# Reading a minibinder interface: a DUF6197 family protein

The target, a DUF6197 family protein from the Streptomyces griseus group: MDPVTELLGKAIEVLERDGWHQGAYCSKGAGRFGADFYAYGPDDGGSVCALGALNRANSGNAWAVHRDPDVSLVRTQAHQRLSDEIGGGVPDWNDNPSRTYEDVILTFKKAMAAGG

The starting design, a 94-residue minibinder: MKEEVKKFIYEFFKEDIGELAEVVVFVFDLIGDEKDWKEVLRISKIKSEKEREKAMVKYMKKTFAPKVKKAYKKYPKNLEINQVYWLVKKPFLK

This is the structural model for those sequences.
């Protein structure tokens, strides 16, 4: 299984475990945007948006990218696959009032299959 | 001037969002014009930490976040713009 497909799968597990969020990377904020946060290492939970799920699965923190560029590249490639499946930007797609949790999971699964 | 401004932006955001602060710097460099560079440089030189923070938050709300939104609408698949747009959407846009 390629690393990008593996990360997308782990992000689904994060969404299933922690819940899906609209409006921000995480339902718990980051510093001046709402809560404590580390540049590297686990955050203290909260539900996540699609990109927050990728971040948490990749770096352990919904608000952070991994310091190792080889690791963070996998997250960037996973983001690209989601954007390709959506045919547009992930933020407004995730935050669309009509978007459902099931839509998000299906899109991640399609992105996993695209790398196949 | 550019390196001083980039360092200020990075240090301003690092404690909040960690290494995602580098993406903020990248997008600022990508979409910022001469007025943006001059304004952030001016803000970076404010001696009072409290007033400097207040000025930067005001700049983010009135200028930077709206510019990021415009860039996002024009390039909705740009990954760096995606990341910064979502970062600024809740705290700095309506």
């Amino acid at each position: 299984m390629d690393p990008v497909t593996e990360l997308l799968g782990k992000a689904i597990e994060v969404l299933e475990r922690d819940g899906w969020h609209q409006g921000a990377y995480c339902s718990k904020g980051a510093g001046r945007f709402g809560a404590d946060f580390y540049a590297y290492g686990p955050d203290d939970g909260g539900s996540v948006c699609a990109l927050g799920a990728l971040n948490r699965a990749n770096s352990g923190n919904a608000w952070a990218v991994h310091r190792d560029p080889d690791v963070s590249l996998v997250r960037t490639q996973a983001h690209q696959r989601l954007s390709d499946e959506i045919g547009g930007g992930v933020p407004d797609w995730n935050d669309n009032p009509s978007r459902t949790y099931e839509d998000v999971i299906l899109t991640f699964k399609k992105a996993m299959a695209a790398g196949g | 001037m550019k390196e001083e401004v980039k360092k200020f932006i990075y240090e301003f955001f690092k404690e909040d969002i960690g290494e995602l602060a580098e993406v903020v710097v990248f997008v600022f460099d990508l979409i910022g014009d001469e007025k943006d560079w001059k304004e952030v440089l001016r803000i970076s030189k404010i001696k009072s930490e409290k007033e400097r923070e207040k000025a930067m938050v005001k700049y983010m709300k009135k200028t930077f976040a709206p510019k990021v939104k415009k860039a996002y609408k024009k390039y909705p698949k740009n990954l760096e713009i995606n990341q910064v747009y979502w970062l600024v959407k809740k705290p700095f846009l309506k």

The target site includes a loop region bearing Tyr25, Arg32 and Phe33, and another bearing Trp63 and Arg67. Beside them lie a helix carrying Arg75, His79 and Asp84, and a stretch from Gly88 through Pro91 to the acidic Asp92 and Asp95.

All complexes here are computer models, and all binding outcomes are predictions drawn from them, not measurements. Each variant is made from the best design so far and compared with it.

## 1. L20G

Q: What happens when L20G removes a side chain from binder helix 2?

A: Predicted affinity decreases, and the starting design stays. Binder Leu20 rests against target Tyr25, whereas the glycine variant cannot be placed reliably on the target. Glycine offers no hydrophobic side chain and tends to loosen helices, so either effect could be responsible.

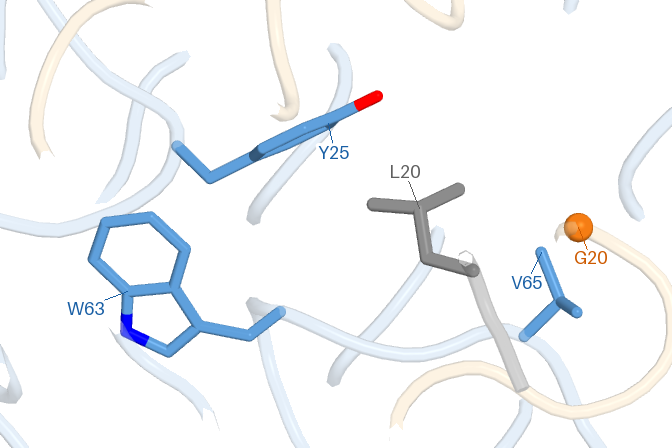
L20G near target Tyr25, Trp63 and Val65, with the old side chain gray, the new one orange and target residues blue. Dashes in these pictures mark polar contacts in a single prediction; the discussion ignores those that don't recur across predictions.

## 2. Y85G

Q: How does Y85G, in binder helix 5, fare?

A: It is expected to hurt greatly and is dropped. Binder Tyr85 lies against target Pro91 and hydrogen-bonds to target Asp92. Aromatic rings pair well with proline, and the hydroxyl suits a carboxylate. Glycine supplies neither, which may explain why no dependable binding arrangement emerges.

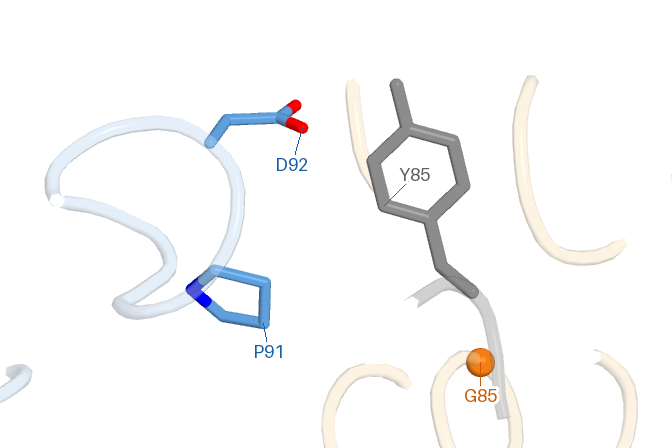
Y85G beside target Pro91 and Asp92.

## 3. P91N

Q: What does P91N do in the loop near the binder's C-terminus?

A: The calculation disfavors it, so proline stays. Binder Pro91 only grazes target Phe33, yet the asparagine variant has an uncertain position on the target. So faint a contact explains little; proline's rigidity may help shape the loop.

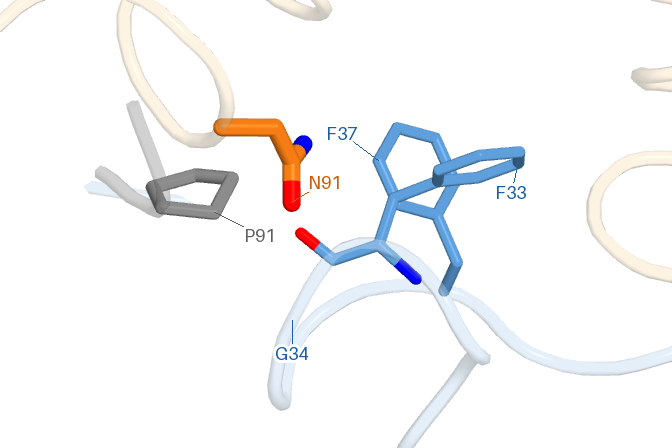
P91N with target Phe33, Gly34 and Phe37.

## 4. Y72K

Q: How does the calculation judge Y72K, in binder helix 4?

A: The predicted effect is strongly negative, and the replacement is discarded. Binder Tyr72 covers target Gly89, Pro91 and Asp92 and hydrogen-bonds to the backbone of Asp92. The lysine variant yields no trustworthy complex. A positive charge might seem suited to aspartate, but a flexible chain probably cannot replace a flat ring on this surface.

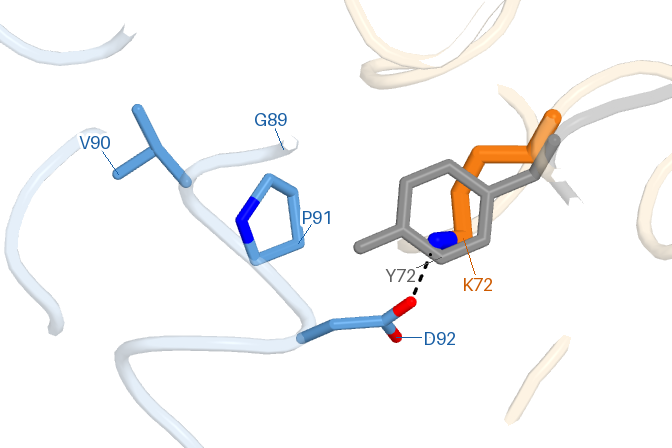
Y72K beside target Gly89, Val90, Pro91 and Asp92.

## 5. P76Q

Q: What follows from P76Q, in the loop between binder helices 4 and 5?

A: Predicted affinity is essentially unchanged, and proline is retained. Both residues form a backbone-to-backbone hydrogen bond with target Gly89, which needs no particular side chain. Binder Ile17 loses its packing on target Phe37, and binder Asn82 its hydrogen bond to target His79, at no evident net cost.

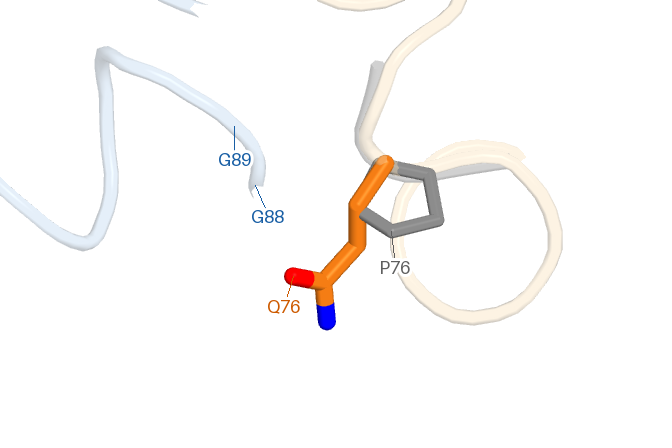
P76Q next to target Gly88 and Gly89.

## 6. L20I

Q: How does L20I, a swap between isomers in binder helix 2, compare?

A: The predicted effect is neutral, so leucine stays. Binder Ile20 gives up leucine's contact with target Tyr25 and merely brushes target Trp63 and Val65. Elsewhere, binder Lys77 meets target Ser83, and binder Leu87 meets target Phe37. Taken with L20G, this suggests that having a hydrophobic side chain matters more than touching Tyr25 from here.

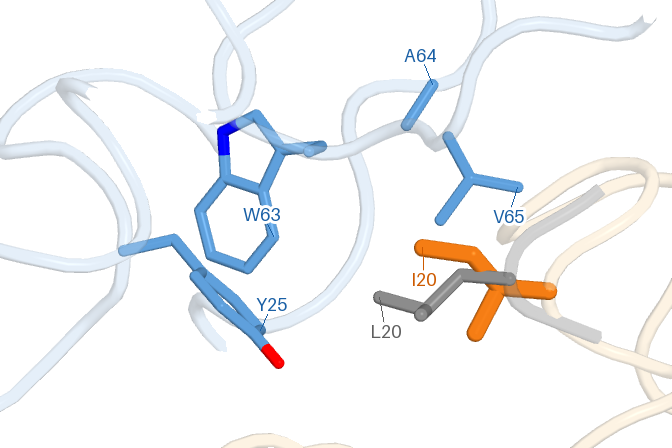
L20I among target Tyr25, Trp63, Ala64 and Val65.

## 7. K77T

Q: What is the effect of K77T, in the loop before binder helix 5?

A: The two designs are about level by the score, and lysine remains. Threonine keeps the contact of binder Lys77 with target Gly88 but loses its salt bridge to target Asp84. Binder Phe92 gains target Phe37, while binder Phe13 and Asn82 lose their respective packing on target Phe33 and hydrogen bond to target His79. The salt bridge appears dispensable, perhaps because water competes for both charges.

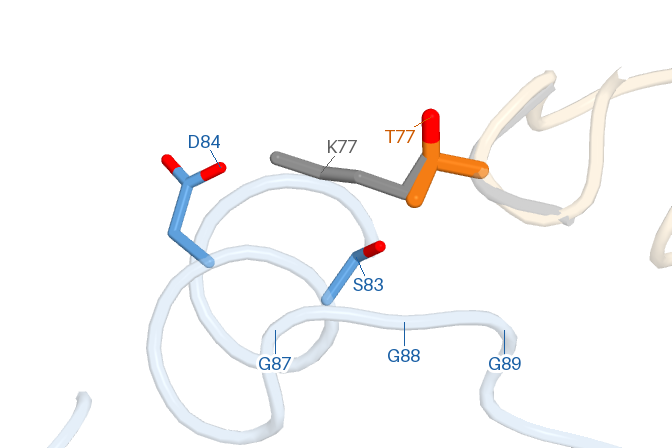
K77T near target Ser83, Asp84, Gly87, Gly88 and Gly89.

## 8. K14A

Q: Does K14A, in binder helix 1, change the prediction?

A: Yes, it is expected to hurt and is set aside. Binder Lys14 has no consistent target partner in the starting design, yet the alanine variant cannot be positioned with confidence. The contacts do not explain this result.

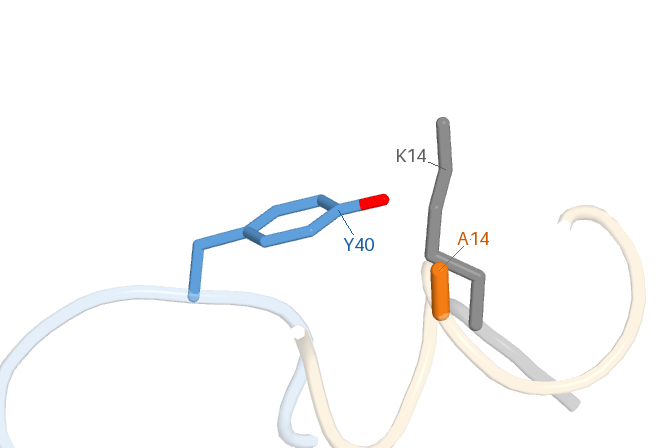
K14A near target Tyr40.

## 9. F13W

Q: How does F13W, which enlarges a ring in binder helix 1, perform?

A: It is inferior by the score, so phenylalanine stays. Binder Phe13 packs against target Phe33, while the tryptophan variant gives no reliable arrangement. The larger ring may crowd either the interface or the binder's own fold.

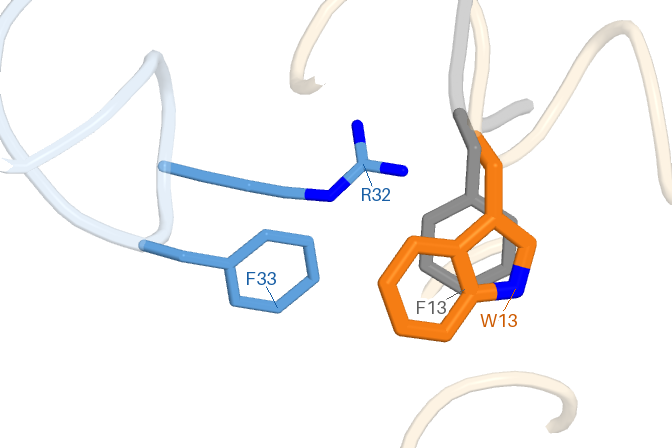
F13W beside target Arg32 and Phe33.

## 10. P76A

Q: What happens with P76A, in the loop after binder helix 4?

A: It is expected neither to help nor to hurt, and is not adopted. Like proline, binder Ala76 makes the backbone hydrogen bond to target Gly89. Binder Trp86 and Phe92 gain contact with target Val90 and Phe37, respectively, while binder Lys73 loses its salt bridge to target Asp92. Proline's ring again seems unnecessary.

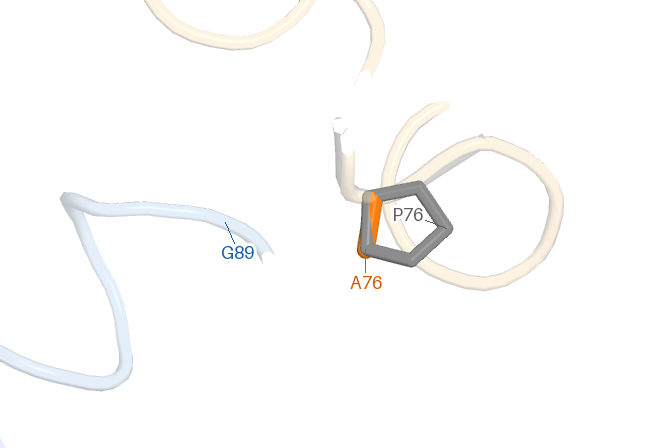
P76A next to target Gly89.

## 11. P76F

Q: How does P76F fare at the same binder position?

A: Predicted affinity decreases, leaving the starting design in place. The model is too uncertain to say whether the backbone bond to target Gly89 survives. Since alanine and flexible glutamine are tolerated, a bulky, rigid aromatic group may be hard to accommodate here.

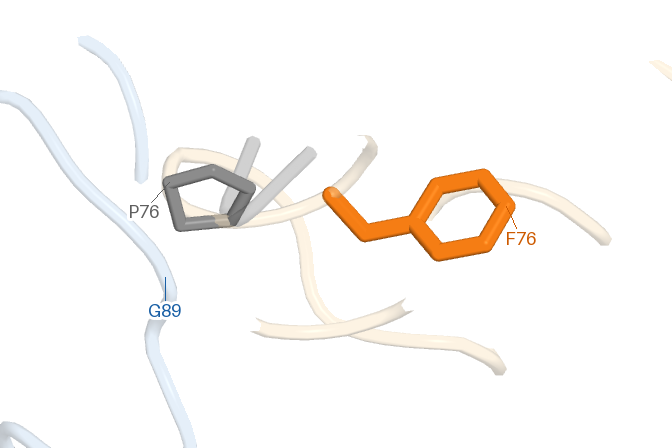
P76F near target Gly89, with the variant laid onto the earlier design's pose.

## 12. K90N

Q: What does K90N do in the loop after binder helix 5?

A: The calculation favors it, and this variant becomes the best design so far. Binder Lys90 only skims target His21, Gly23 and Ala24, whereas asparagine settles against target Phe33. Binder Leu93 also reaches Phe33, although the contact of binder Ile17 with target Phe37 and the salt bridge from binder Lys73 to target Asp92 disappear. A shorter, neutral side chain may let the loop sit closer to the aromatic surface.

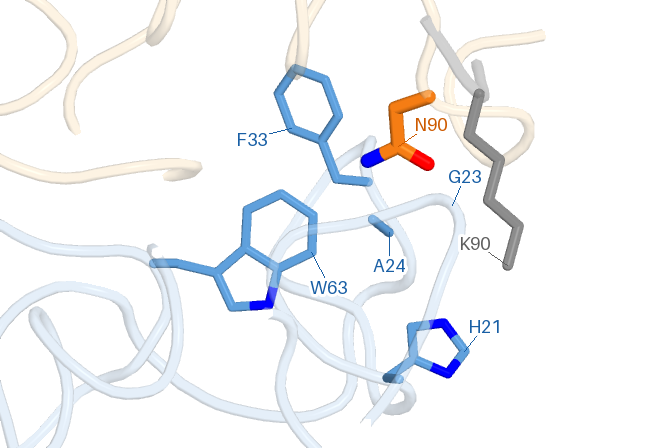
K90N with target His21, Gly23, Ala24, Phe33 and Trp63.

## 13. Y85R

Q: How does Y85R, in binder helix 5, compare with the best design so far?

A: Predicted affinity decreases sharply, and tyrosine is kept. Binder Tyr85 packs on target Pro91 and Asp92 and hydrogen-bonds to the latter. Arginine could in principle pair with that aspartate, but no credible complex results. With glycine also strongly disfavored, the ring and its hydroxyl seem to matter more than length or charge.

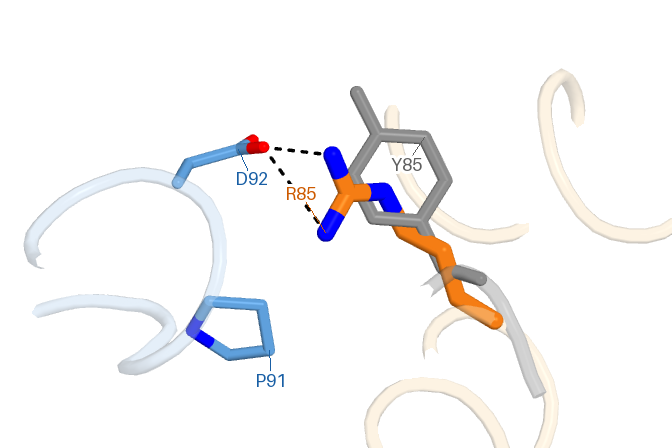
Y85R beside target Pro91 and Asp92.

## 14. I17F

Q: What is the outcome of I17F, in binder helix 1?

A: It is expected to help and is carried forward with K90N. In the best design so far, binder Ile17 packs on target Phe33. Phenylalanine keeps that contact and extends to target Ala30 and Trp63. Its broad ring plausibly fills the hydrophobic space between the target's aromatic side chains more completely.

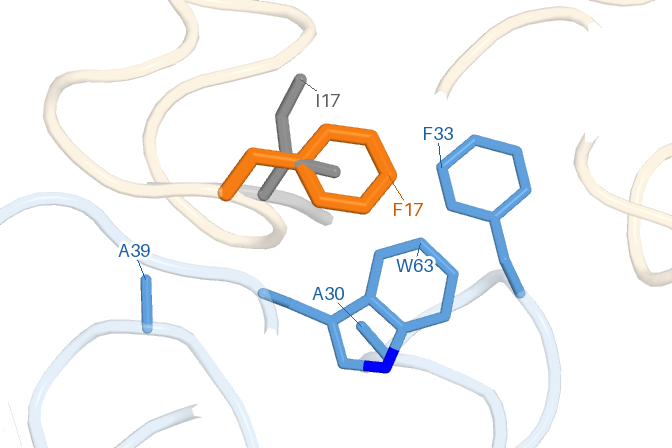
I17F among target Ala30, Phe33, Ala39 and Trp63.

## 15. L79F

Q: How does L79F, in binder helix 5, fare?

A: The predicted effect is negative, so leucine remains. Binder Leu79 lies on target His79 and Gln80; phenylalanine instead meets target Arg75, Thr76 and His79. New contacts appear, including a hydrogen bond from binder Gln83 to target Tyr25. However, binder Glu15 and Pro76 lose their backbone bonds to target Ala39 and Gly89, and binder Leu20 leaves target Val65. The ring may nudge the whole binder out of position.

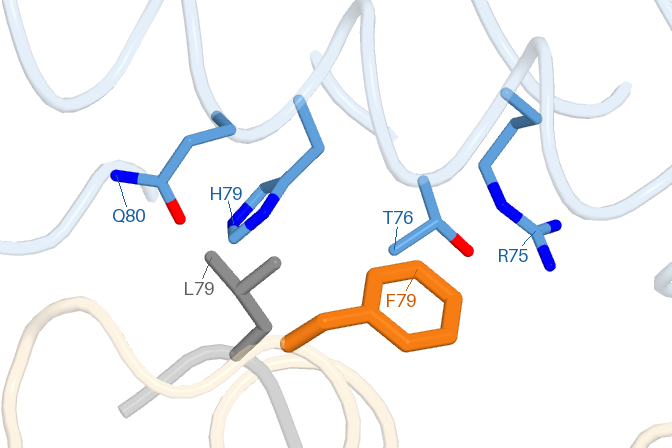
L79F against target Arg75, Thr76, His79 and Gln80.

## 16. W86S

Q: What happens when W86S shrinks a side chain in binder helix 5?

A: Predicted affinity increases greatly, and the replacement is kept. Binder Trp86 contacts target Tyr25, Cys49, Leu51, Val90, Pro91, Asn94 and Asp95, and hydrogen-bonds to Asp95. Serine retains only Tyr25. The backbone bond from binder Glu15 to target Ala39 also goes, as does the contact of binder Phe17 with target Ala30. These losses do not explain the gain. Tryptophan may fit the pocket only with strain, which a tally of contacts would miss.

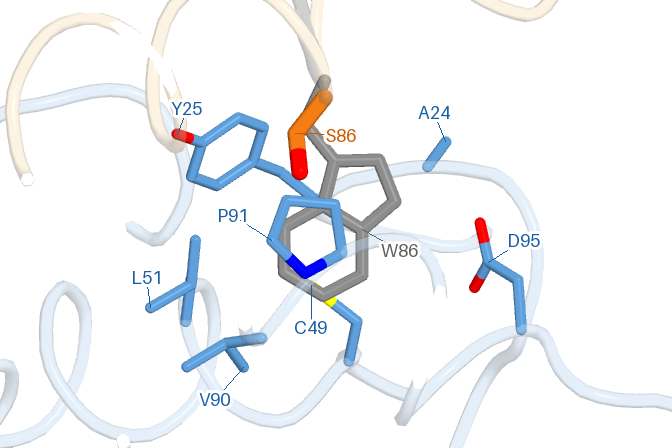
W86S with target Ala24, Tyr25, Cys49, Leu51, Val90, Pro91 and Asp95.

## 17. E19D and S86M

Q: What do E19D in binder helix 2 and S86M in helix 5 do together?

A: The variant is superior by the score, and both replacements are carried forward. Binder Asp19 touches target Arg67, as glutamate does. Binder Met86 keeps serine's contact with target Tyr25 and adds target Gly23, Ala24, Cys49 and Pro91. Flexible methionine may fill the pocket without tryptophan's rigid bulk, but neither replacement is tested alone, so the credit cannot be assigned.

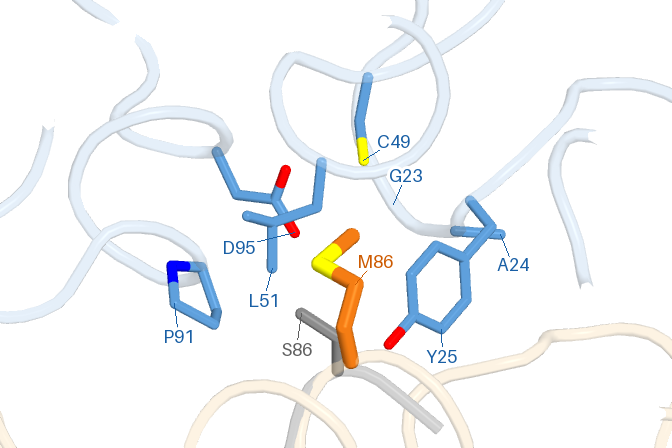
S86M among target Gly23, Ala24, Tyr25, Cys49, Leu51, Pro91 and Asp95.

## 18. L79D

Q: What is the effect of L79D, which adds a charge to binder helix 5?

A: Predicted affinity stays about the same, and leucine is retained. Binder Asp79 gives up leucine's contact with target Gln80 but forms a salt bridge with target Arg75 and hydrogen bonds to target Thr76 and His79. Binder Lys77 adds a backbone hydrogen bond to target Gln80, and binder Lys89 touches target Pro91. The cost of stripping water from the carboxylate may cancel these gains.

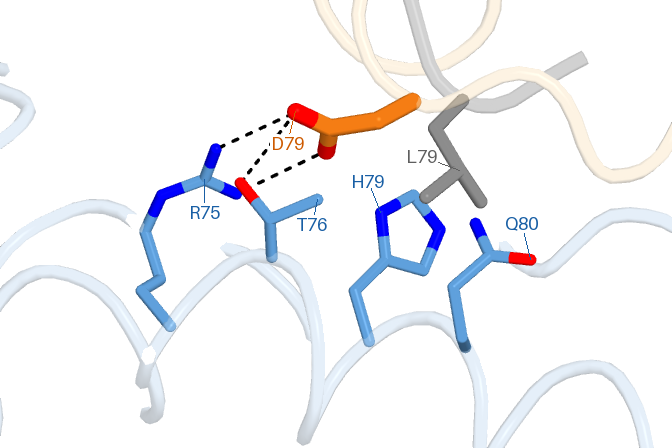
L79D against target Arg75, Thr76, His79 and Gln80.

## 19. F12E and M86V

Q: How do F12E in binder helix 1 and M86V in helix 5 fare as a pair?

A: The calculation disfavors the pair, and neither is kept. Binder Glu12 preserves the backbone hydrogen bond to target Arg32 but trades phenylalanine's packing on target Arg32 and Phe33 for a salt bridge to Arg32. Binder Val86 still touches target Ala24, Tyr25 and Pro91 but misses Gly23 and Cys49. Binder Asp16 also loses its packing on target Arg32 and Phe33 and its hydrogen bond to the Arg32 backbone. Reduced packing at either site could be responsible.

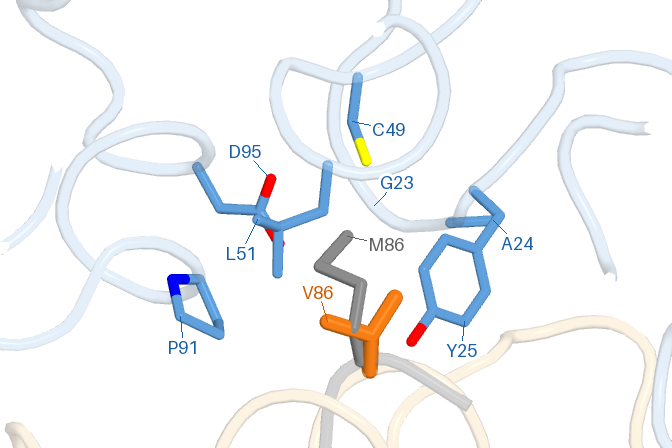
M86V among target Gly23, Ala24, Tyr25, Cys49, Leu51, Pro91 and Asp95.

## The final design

The overall best is variant 17, which differs from the start by I17F, E19D, W86M and K90N. Its predicted affinity is far higher than the starting design's, and its interface is modeled with confidence.

Its sequence: MKEEVKKFIYEFFKEDFGDLAEVVVFVFDLIGDEKDWKEVLRISKIKSEKEREKAMVKYMKKTFAPKVKKAYKKYPKNLEINQVYMLVKNPFLK

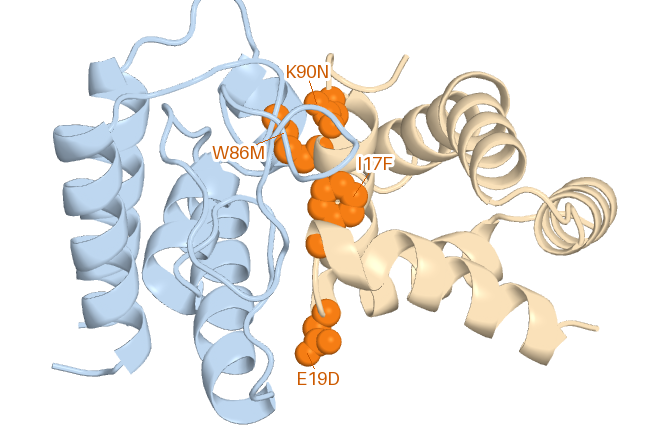
The whole final complex, with the target pale blue, the binder pale orange and side chains that differ from the start as orange spheres.

## What this target wants from a binder

The predictions favor tyrosines at binder positions 72 and 85, where rings cover target Pro91 and hydrogen bonds reach target Asp92. Lysine at 72 and glycine or arginine at 85 are strongly disfavored.

Around target Phe33, they favor phenylalanine at binder positions 13 and 17, the latter also reaching target Trp63. Binder Phe12 and Asp16 engage neighboring target Arg32, though neither is tested alone. In the binder's terminal loop, asparagine is preferred to lysine at 90, and proline to asparagine at 91.

In the pocket by target Tyr25 and Cys49, the calculation strongly prefers serine to tryptophan at binder position 86, and the best design has methionine there, together with Asp19. Binder position 20 accepts leucine or isoleucine, while positions 76, 77 and 79 tolerate some polar replacements.

The predictions argue against tryptophan at binder positions 13 and 86, phenylalanine at 76 and 79, glycine at 20 and, for unclear reasons, alanine at 14. Overall, they favor side chains of well-matched size and shape over sheer bulk or extra salt bridges.